The target is an EVE domain-containing protein from Actinomycetota.

Target sequence: MTRTWVLVASRDHARRGLAEGFVMANHGKRAPVARMSVGDRVLIYSPTTTYPKGEPLRAITFAGEVTGEGPEPSTVIEGGWRRAAALREVEPIPLAEVKDHLPTSRIRFGFFELPDDDAAAIWRLLPS

Starting minibinder sequence: MSEEDLKEFIRMVKDEFDGDISESELARIITAYERKIAKTEDEDIDTGAFIESWRKKIEAERAQ

Predicted starting complex, target first:
């Protein structure tokens, strides 16, 4: 069963992940990315354009698929962990448009699994 | 905060400290976090950053 994960990252950090083929969660923690499986889907929620000081964005900005078999050392944060993934940048989908499917209390944790129905609803909003 | 959210928070704290945290230190962090979430919108909270700031604070206290 393919799972769908939401990861919180500023748009600029997620763009680096697009360019270099990875995702990170919780500022480079190992445990979140270790829970993923190859073929799992990812959605990136960006609270801001840049981190830590940027303009508010509060939107889904990327979608993708996990490609790596397990966590690997990060090239961004010393002692951090990443997961190989293929991302695509999407026209931002404001949180307000998806809030019925994205529990805001879980956004504060920076990493969580979406139930299949919620994931499908959001995925249908993505450009082809 | 819900029981599920508290369990998740505690798991994140213990992961940040590699399990090297006393019950009194954990209680301090939980109390501070509950104050933070009471006054801040959920989408404006970065729990990972909150915990990391507390790790640095605790490490500085231990070094004194």
């Amino acid at each position: 069963m393919t799972r769908t994960w939401v990861l919180v990252a500023s748009r600029d950090h997620a763009r680096r992940g697009l360019a270099e083929g990875f995702v990170m969660a919780n500022h480079g923690k190992r445990a979140p990315v270790a829970r993923m499986s190859v073929g799992d889907r990812v959605l990136i929620y960006s609270p801001t354009t840049t981190y830590p000081k940027g303009e508010p964005l509060r939107a889904i900005t990327f979608a993708g698929e996990v490609t790596g078999e397990g966590p690997e050392p990060s090239t961004v944060i010393e002692g951090g962990w990443r997961r190989a993934a293929a991302l695509r940048e999407v026209e931002p989908i404001p949180l307000a448009e998806v809030k019925d499917h994205l529990p805001t209390s879980r956004i504060r944790f920076g990493f969580f699994e979406l139930p299949d129905d919620d994931a499908a609803a959001i995925w249908r909003l993505l450009p082809s | 905060m819900s029981e599920e959210d508290l369990k998740e928070f505690i798991r994140m704290v213990k992961d940040e400290f590699d399990g090297d945290i006393s019950e009194s230190e954990l209680a301090r962090i939980i109390t501070a976090y509950e104050r933070k979430i009471a006054k801040t919108e959920d989408e404006d909270i970065d729990t990972g950053a909150f915990i990391e700031s507390w790790r640095k604070k605790i490490e500085a206290e231990r070094a004194q």

All complexes described here are computer models, and the binding outcomes drawn from them are predictions rather than measurements.

Round 1 tests Tyr33Met+Ile45Thr. In the starting binder, Tyr33 of helix 2 hydrogen-bonds to target Arg108, and the loop residue Ile45 rests against the same arginine. If the binder takes on these mutations, its engagement with the target will likely be impaired. Thr45 still meets Arg108, but Met33 only grazes it. The lost hydrogen bond is a plausible cause, although the smaller side chain at position 45 may contribute. The starting design remains the parent sequence.

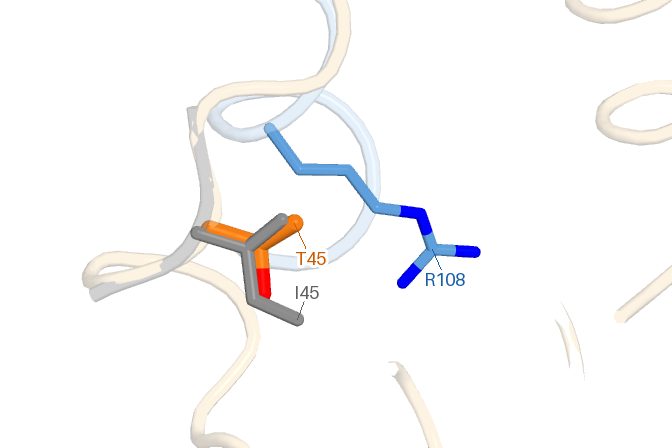
Ile45Thr beside target Arg108, with the old side chain in gray, the new one in orange and the target in blue. In every panel, a dashed line is a polar contact in that particular model; only those that persist from model to model count as bonds in the text.

Round 2 introduces Glu16Asp+Gly48Ala. Glu16 in helix 1 forms a salt bridge with target Lys29, while Gly48 in helix 3 scarcely reaches target His27. The variant is predicted to gain affinity. Asp16 keeps the bridge, Ala48 settles against target Asn26, and binder Glu52 also pairs with Lys29. Alanine's methyl group may fill a small gap and steady the helix, but this round cannot separate the mutations. Both are carried forward.

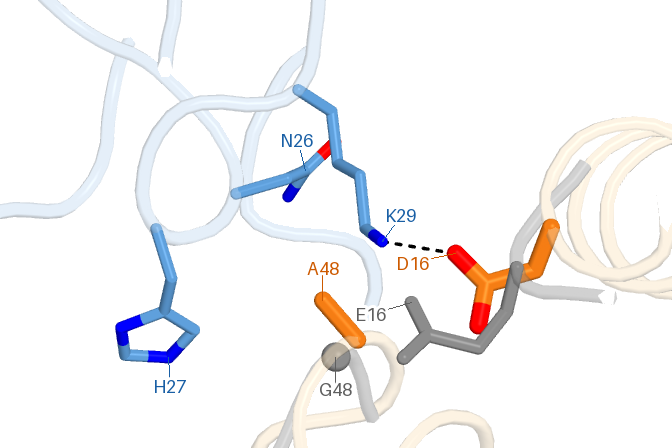
Glu16Asp+Gly48Ala with target Asn26, His27 and Lys29.

Round 3 makes Glu8Gln+Asp44Leu. Glu8 in helix 1 lies against target Phe109, and Asp44 in the loop forms a salt bridge with target Arg58. The verdict on predicted binding is an improvement. Gln8 keeps the Phe109 contact and hydrogen-bonds to the backbone of target Phe111, a role suited to its amide. Leu44 has no lasting target contact, and binder Glu43 leaves target Leu95. The Asp44 bridge thus appears dispensable, perhaps because Glu43 can pair with Arg58 instead. Both mutations enter the parent sequence.

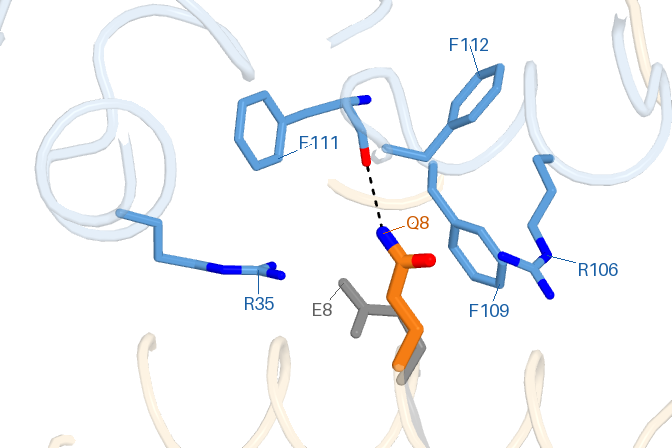
Glu8Gln with target Arg35, Arg106, Phe109, Phe111 and Phe112.

Round 4 restores two starting residues with Gln8Glu+Asp16Glu. Gln8 contacts target Phe109 and the Phe111 backbone, and Asp16 pairs with target Lys29. With these reversions, engagement will likely be preserved. Glu8 exchanges the backbone hydrogen bond for a salt bridge with target Arg35, and Glu16 holds Lys29 while binder Glu52 releases it. This hints that Gly48Ala and Asp44Leu matter more to the earlier gains, although opposing effects could cancel here. The parent sequence is unchanged.

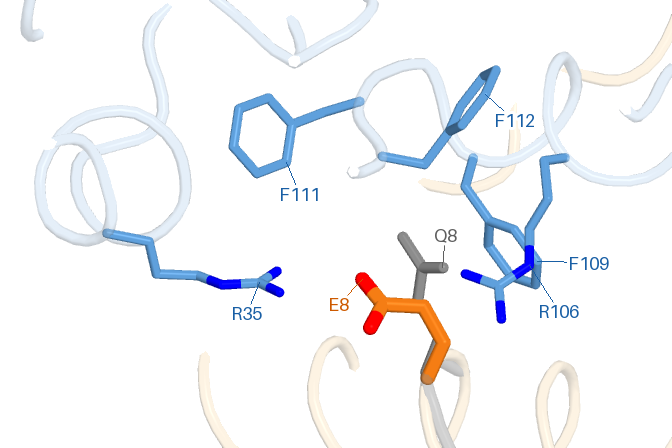
Gln8Glu with target Arg35, Arg106, Phe109, Phe111 and Phe112.

Round 5 tests Gln8Tyr+Asp15His in helix 1, where Gln8 meets target Phe109 and Phe111, and Asp15 sits against target Ala31. The variant is expected to lose affinity. Tyr8 reproduces the glutamine's contacts, but His15 hardly reaches Ala31, and among several shifts elsewhere, binder Glu52 loses its bridge to target Lys29. Removing Asp15 may be the greater cost, though the pair leaves this open. Neither mutation is kept.

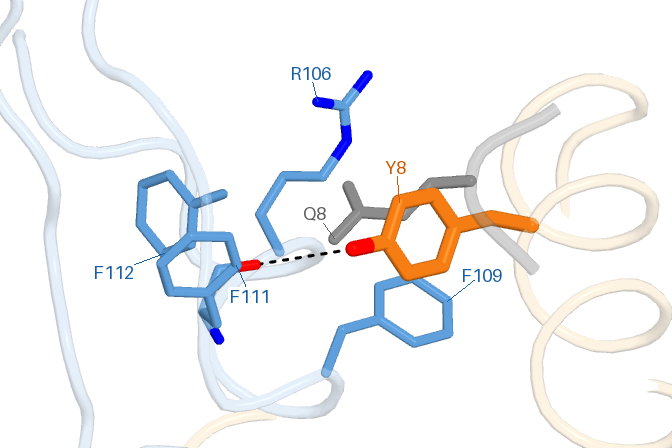
Gln8Tyr with target Arg106, Phe109, Phe111 and Phe112.

Round 6 combines Tyr33Leu+Glu43Trp. Tyr33 hydrogen-bonds to target Arg108, and Glu43 in the loop forms a salt bridge with target Arg58. Computed binding is greatly worsened, and the pair is discarded. The variant cannot be placed reliably on the target, so its contacts are unknown. Leucine lacks the hydroxyl and tryptophan the negative charge, so both arginines may lose a polar partner.

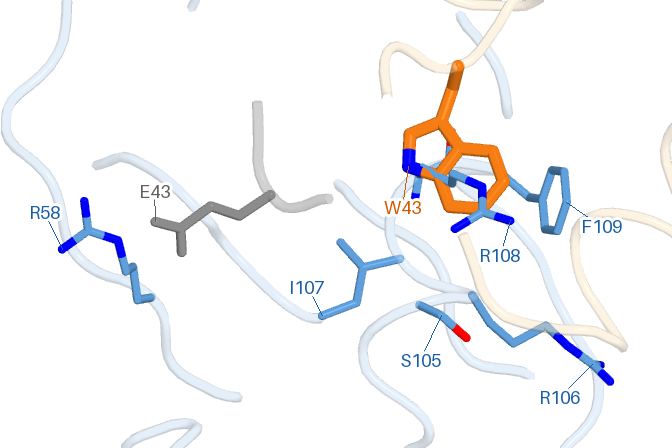
Glu43Trp, overlaid on the parent pose, with target Arg58 and Ser105 through Phe109.

Round 7 introduces Asp5Leu+Asp42Thr. Asp5 in helix 1 forms salt bridges with target Arg106 and Arg108 and touches Phe109. Asp42 in the loop also pairs with Arg108 and rests on target Ser105. If the binder adopts both mutations, engagement will likely be impaired. Leu5 only lies against Arg106, Thr42 meets target Thr104, and binder Arg55 approaches the like-charged target Lys29. This basic patch probably needs the acidic partners that have been removed. The parent sequence stands.

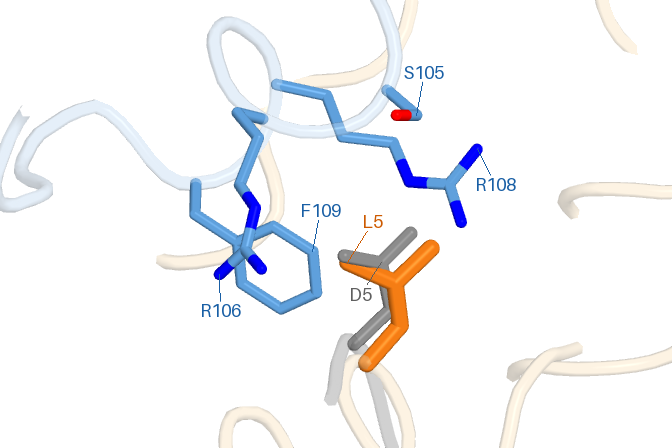
Asp5Leu with target Ser105, Arg106, Arg108 and Phe109.

Round 8 tests Asp5Tyr+Asp46Asn. Asp5 bridges target Arg106 and Arg108, while Asp46 in the loop hydrogen-bonds to target His27. The variant is predicted to lose much of its affinity and is set aside. Asn46 keeps its hydrogen bond. Tyr5 hydrogen-bonds to target Ser105 and lies against Arg106 and Phe109, but forms no salt bridges. Its contacts seem a poor substitute for charge pairing, although neutralizing position 46 may add to the loss.

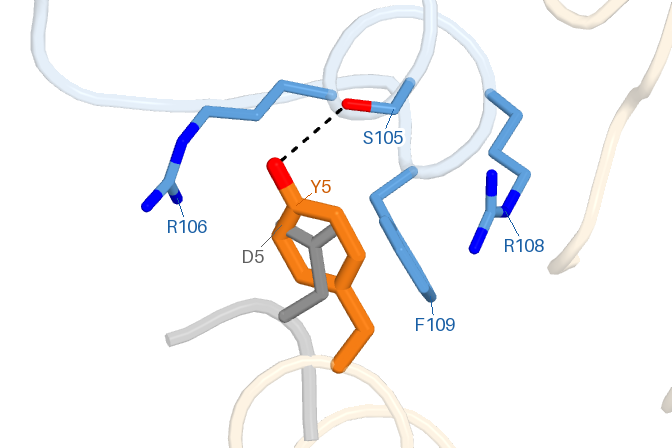
Asp5Tyr with target Ser105, Arg106, Arg108 and Phe109.

Round 9 makes Lys7Arg, at a helix 1 position with no persistent target contact. The modeled binding verdict is steady. Arg7 likewise stays clear of the target, so exchanging one positive side chain for another presumably changes little. The parent sequence keeps Lys7.

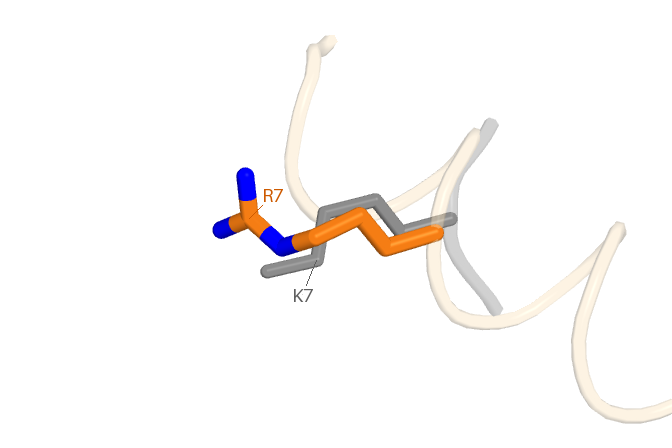
Lys7Arg, with no target residue near enough to draw.

Round 10 introduces Glu4Arg+Asp20Asn. Glu4 in helix 1 just brushes target Arg106, and the loop residue Asp20 has no stable contact. With these mutations, engagement will likely be enhanced. Arg4 lies along Arg106 despite their like charges, while Asn20 stays off the interface. Binder Asp42 now hydrogen-bonds to target Thr104 and the Ser105 backbone. Added packing and a better-seated loop may outweigh the repulsion, but neither mutation can be credited alone. Both are carried forward.

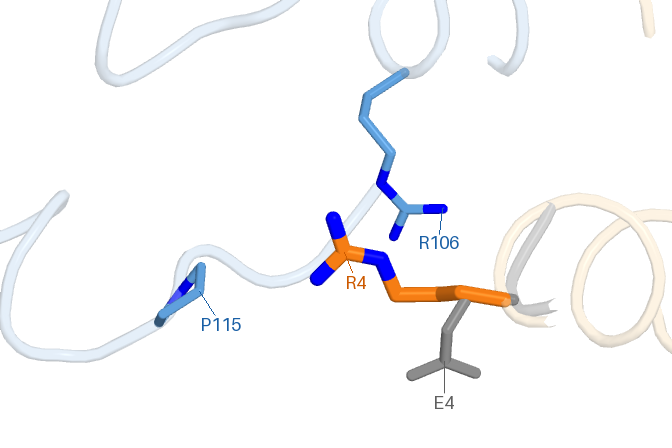
Glu4Arg with target Arg106 and Pro115.

Round 11 tests Met12Leu+Ala48Asn. Met12 in helix 1 rests on target Phe109, and Ala48 on target Asn26. The variant is expected to suffer a large loss of affinity. Leu12 still touches Phe109, and Asn48 adds hydrogen bonds to Asn26 and the Phe109 backbone. However, binder Arg4 and Phe9 lose their packing against target Arg106 and Phe109, respectively, and Gln8 loses its bond to target Phe111. A branched residue at 12 or a larger one at 48 may unseat helix 1. Neither is kept.

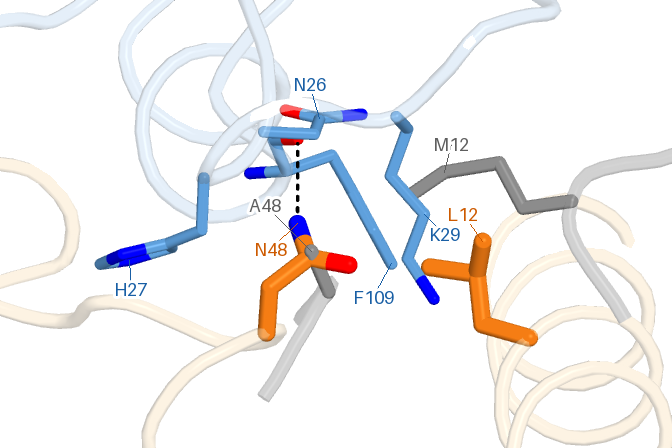
Met12Leu+Ala48Asn with target Asn26, His27, Lys29 and Phe109.

Round 12 makes Ala49Leu in helix 3, where the alanine has no consistent target contact. Predicted binding is improved. Leu49 reaches target His27, and its longer nonpolar side chain probably helps by covering part of the histidine ring. As the only change, it accounts for the gain, and it joins the parent sequence.

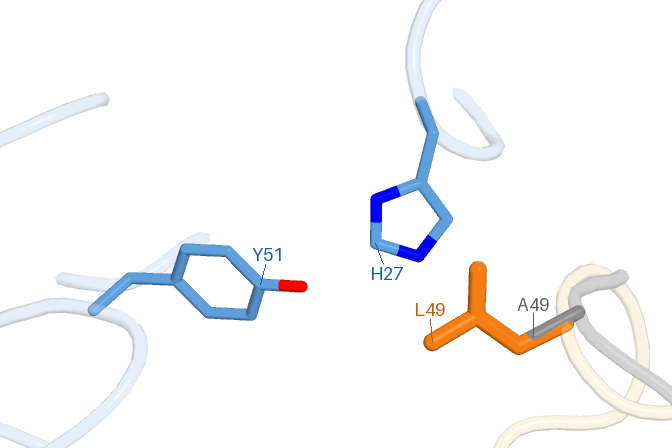
Ala49Leu with target His27 and Tyr51.

Round 13 combines Arg4Trp+Phe9Val in helix 1. Arg4 lies against target Arg106, and Phe9 against target Phe109. If the binder takes on this pair, engagement will likely be preserved. Trp4 spreads across target Arg106, Phe109 and Phe112, and Val9 retains contact with Phe109. Meanwhile, binder Asp5 and Gln8 lose their polar links to Arg106, and Gln8 also releases target Phe111. Broader packing may roughly offset these losses. The parent sequence is retained.

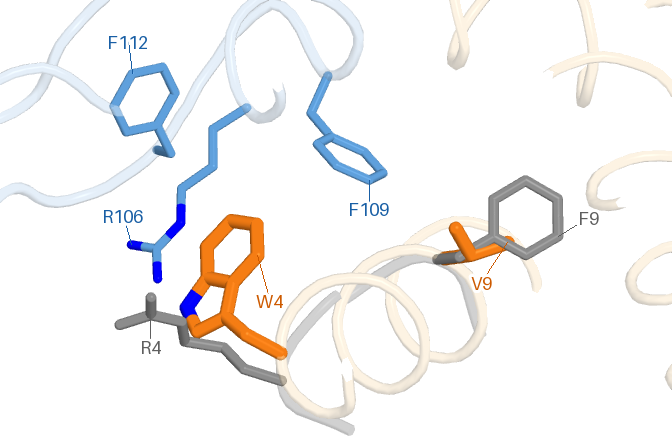
Arg4Trp+Phe9Val with target Arg106, Phe109 and Phe112.

Round 14 tests Asp15Thr alone, replacing the residue that rests on target Ala31. The variant is predicted to lose affinity sharply and is dropped. Thr15 makes no lasting contact, and farther along helix 1, Asp5 and Gln8 lose their bonds to target Arg106. A β-branched residue may disturb the helix, or the negative charge may matter near this basic surface, which would also fit Asp15His. The Ala31 contact alone hardly explains so large an effect.

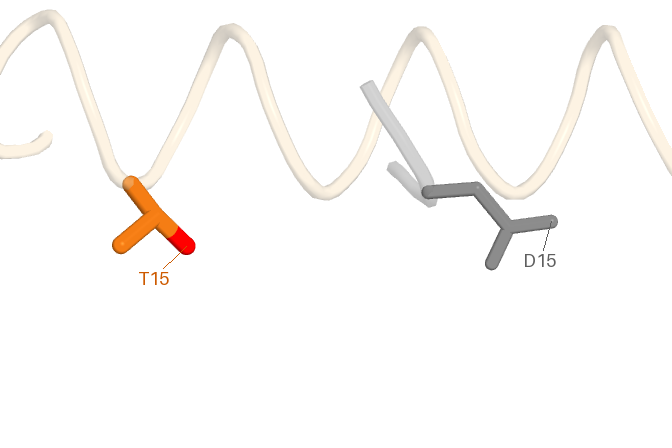
Asp15Thr, with the parent binder overlaid on the variant's pose and no target residue near enough to draw.

Round 15 introduces Glu43Tyr+Ile45Gln in the loop. Glu43 pairs with target Arg58, and Ile45 lies against target Arg108. The computed verdict is worsened binding. Tyr43 and Gln45 each touch the same arginine as before, but the salt bridge is gone. Losing that charge, placing a more polar side chain against Arg108, or both could be responsible. Neither mutation is adopted.

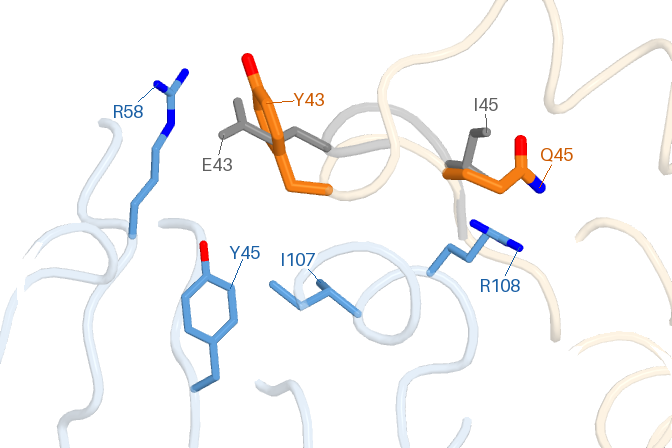
Binder Glu43Tyr+Ile45Gln with target Tyr45, Arg58, Ile107 and Arg108.

Round 16 makes Tyr33Glu, replacing the tyrosine that hydrogen-bonds to target Arg108. With this mutation, engagement will likely be severely impaired, and no dependable model of the complex emerges. Although glutamate could in principle pair with arginine, the site seems to need the reach and ring of tyrosine, consistent with the variants carrying Met33 and Leu33. The parent sequence keeps Tyr33.

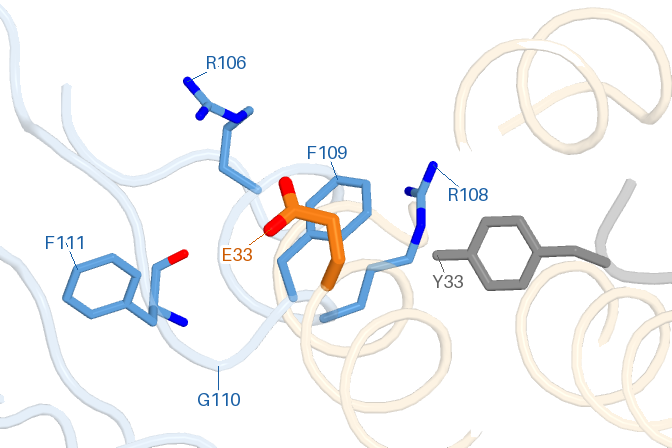
Tyr33Glu, overlaid on the parent pose, with target Arg106 and Arg108 through Phe111.

Round 17 tests Glu43Asp+Ala48Ile. Glu43 forms a salt bridge with target Arg58, and Ala48 fits against target Asn26. The variant is expected to lose a great deal of affinity and is not kept. Its placement is too uncertain to assign contacts. Aspartate may fall short of Arg58, and isoleucine may crowd Asn26, but the two effects cannot be separated.

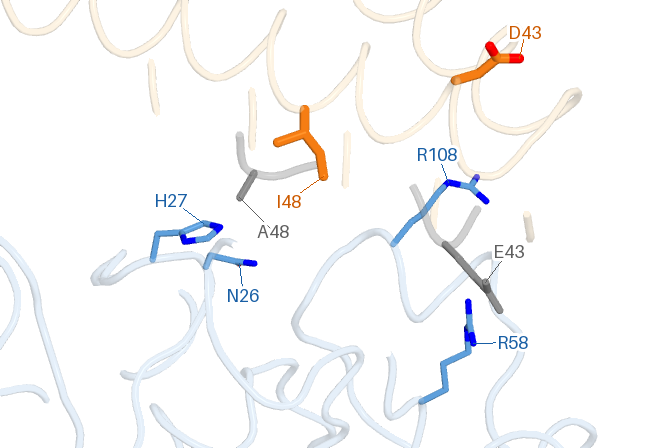
Glu43Asp+Ala48Ile, overlaid on the parent pose, with target Asn26, His27, Arg58 and Arg108.

The best design is the parent sequence from round 12, carrying Glu4Arg+Glu8Gln+Glu16Asp+Asp20Asn+Asp44Leu+Gly48Ala+Ala49Leu. It is predicted to bind far better than the starting design, and its interface is modeled with confidence.

Final binder sequence: MSERDLKQFIRMVKDDFDGNISESELARIITAYERKIAKTEDELIDTALFIESWRKKIEAERAQ

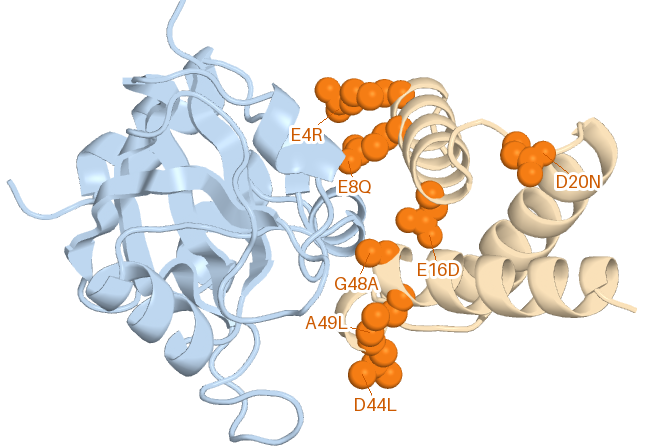
The final complex, with the target in pale blue, the binder in pale orange and side chains that differ from the start as orange spheres.

The predictions favor a binder that surrounds target Arg108 and Phe109. Arg108 is held by tyrosine at binder position 33, aspartates at 5 and 42, and isoleucines at 37 and 45, while Thr47 hydrogen-bonds to its backbone. Phe109 takes nonpolar contacts from binder Phe9 and Met12, alongside position 8, where glutamine or glutamate appears acceptable. Around this center, the favored designs keep Glu43 opposite target Arg58, an acid at 16 opposite target Lys29, and Asp15 beside target Ala31. In helix 3, they place a small alanine at 48 against target Asn26 and a larger leucine at 49 against target His27. Positions 4 and 7 appear more tolerant, and position 44 needs no acid.

The predictions argue most directly against replacing binder Tyr33 or Asp15, where single mutations are very costly. Paired mutations also caution against removing the charge at 5 or 43 and against going beyond alanine in size at 48, even when the replacement makes new contacts of its own.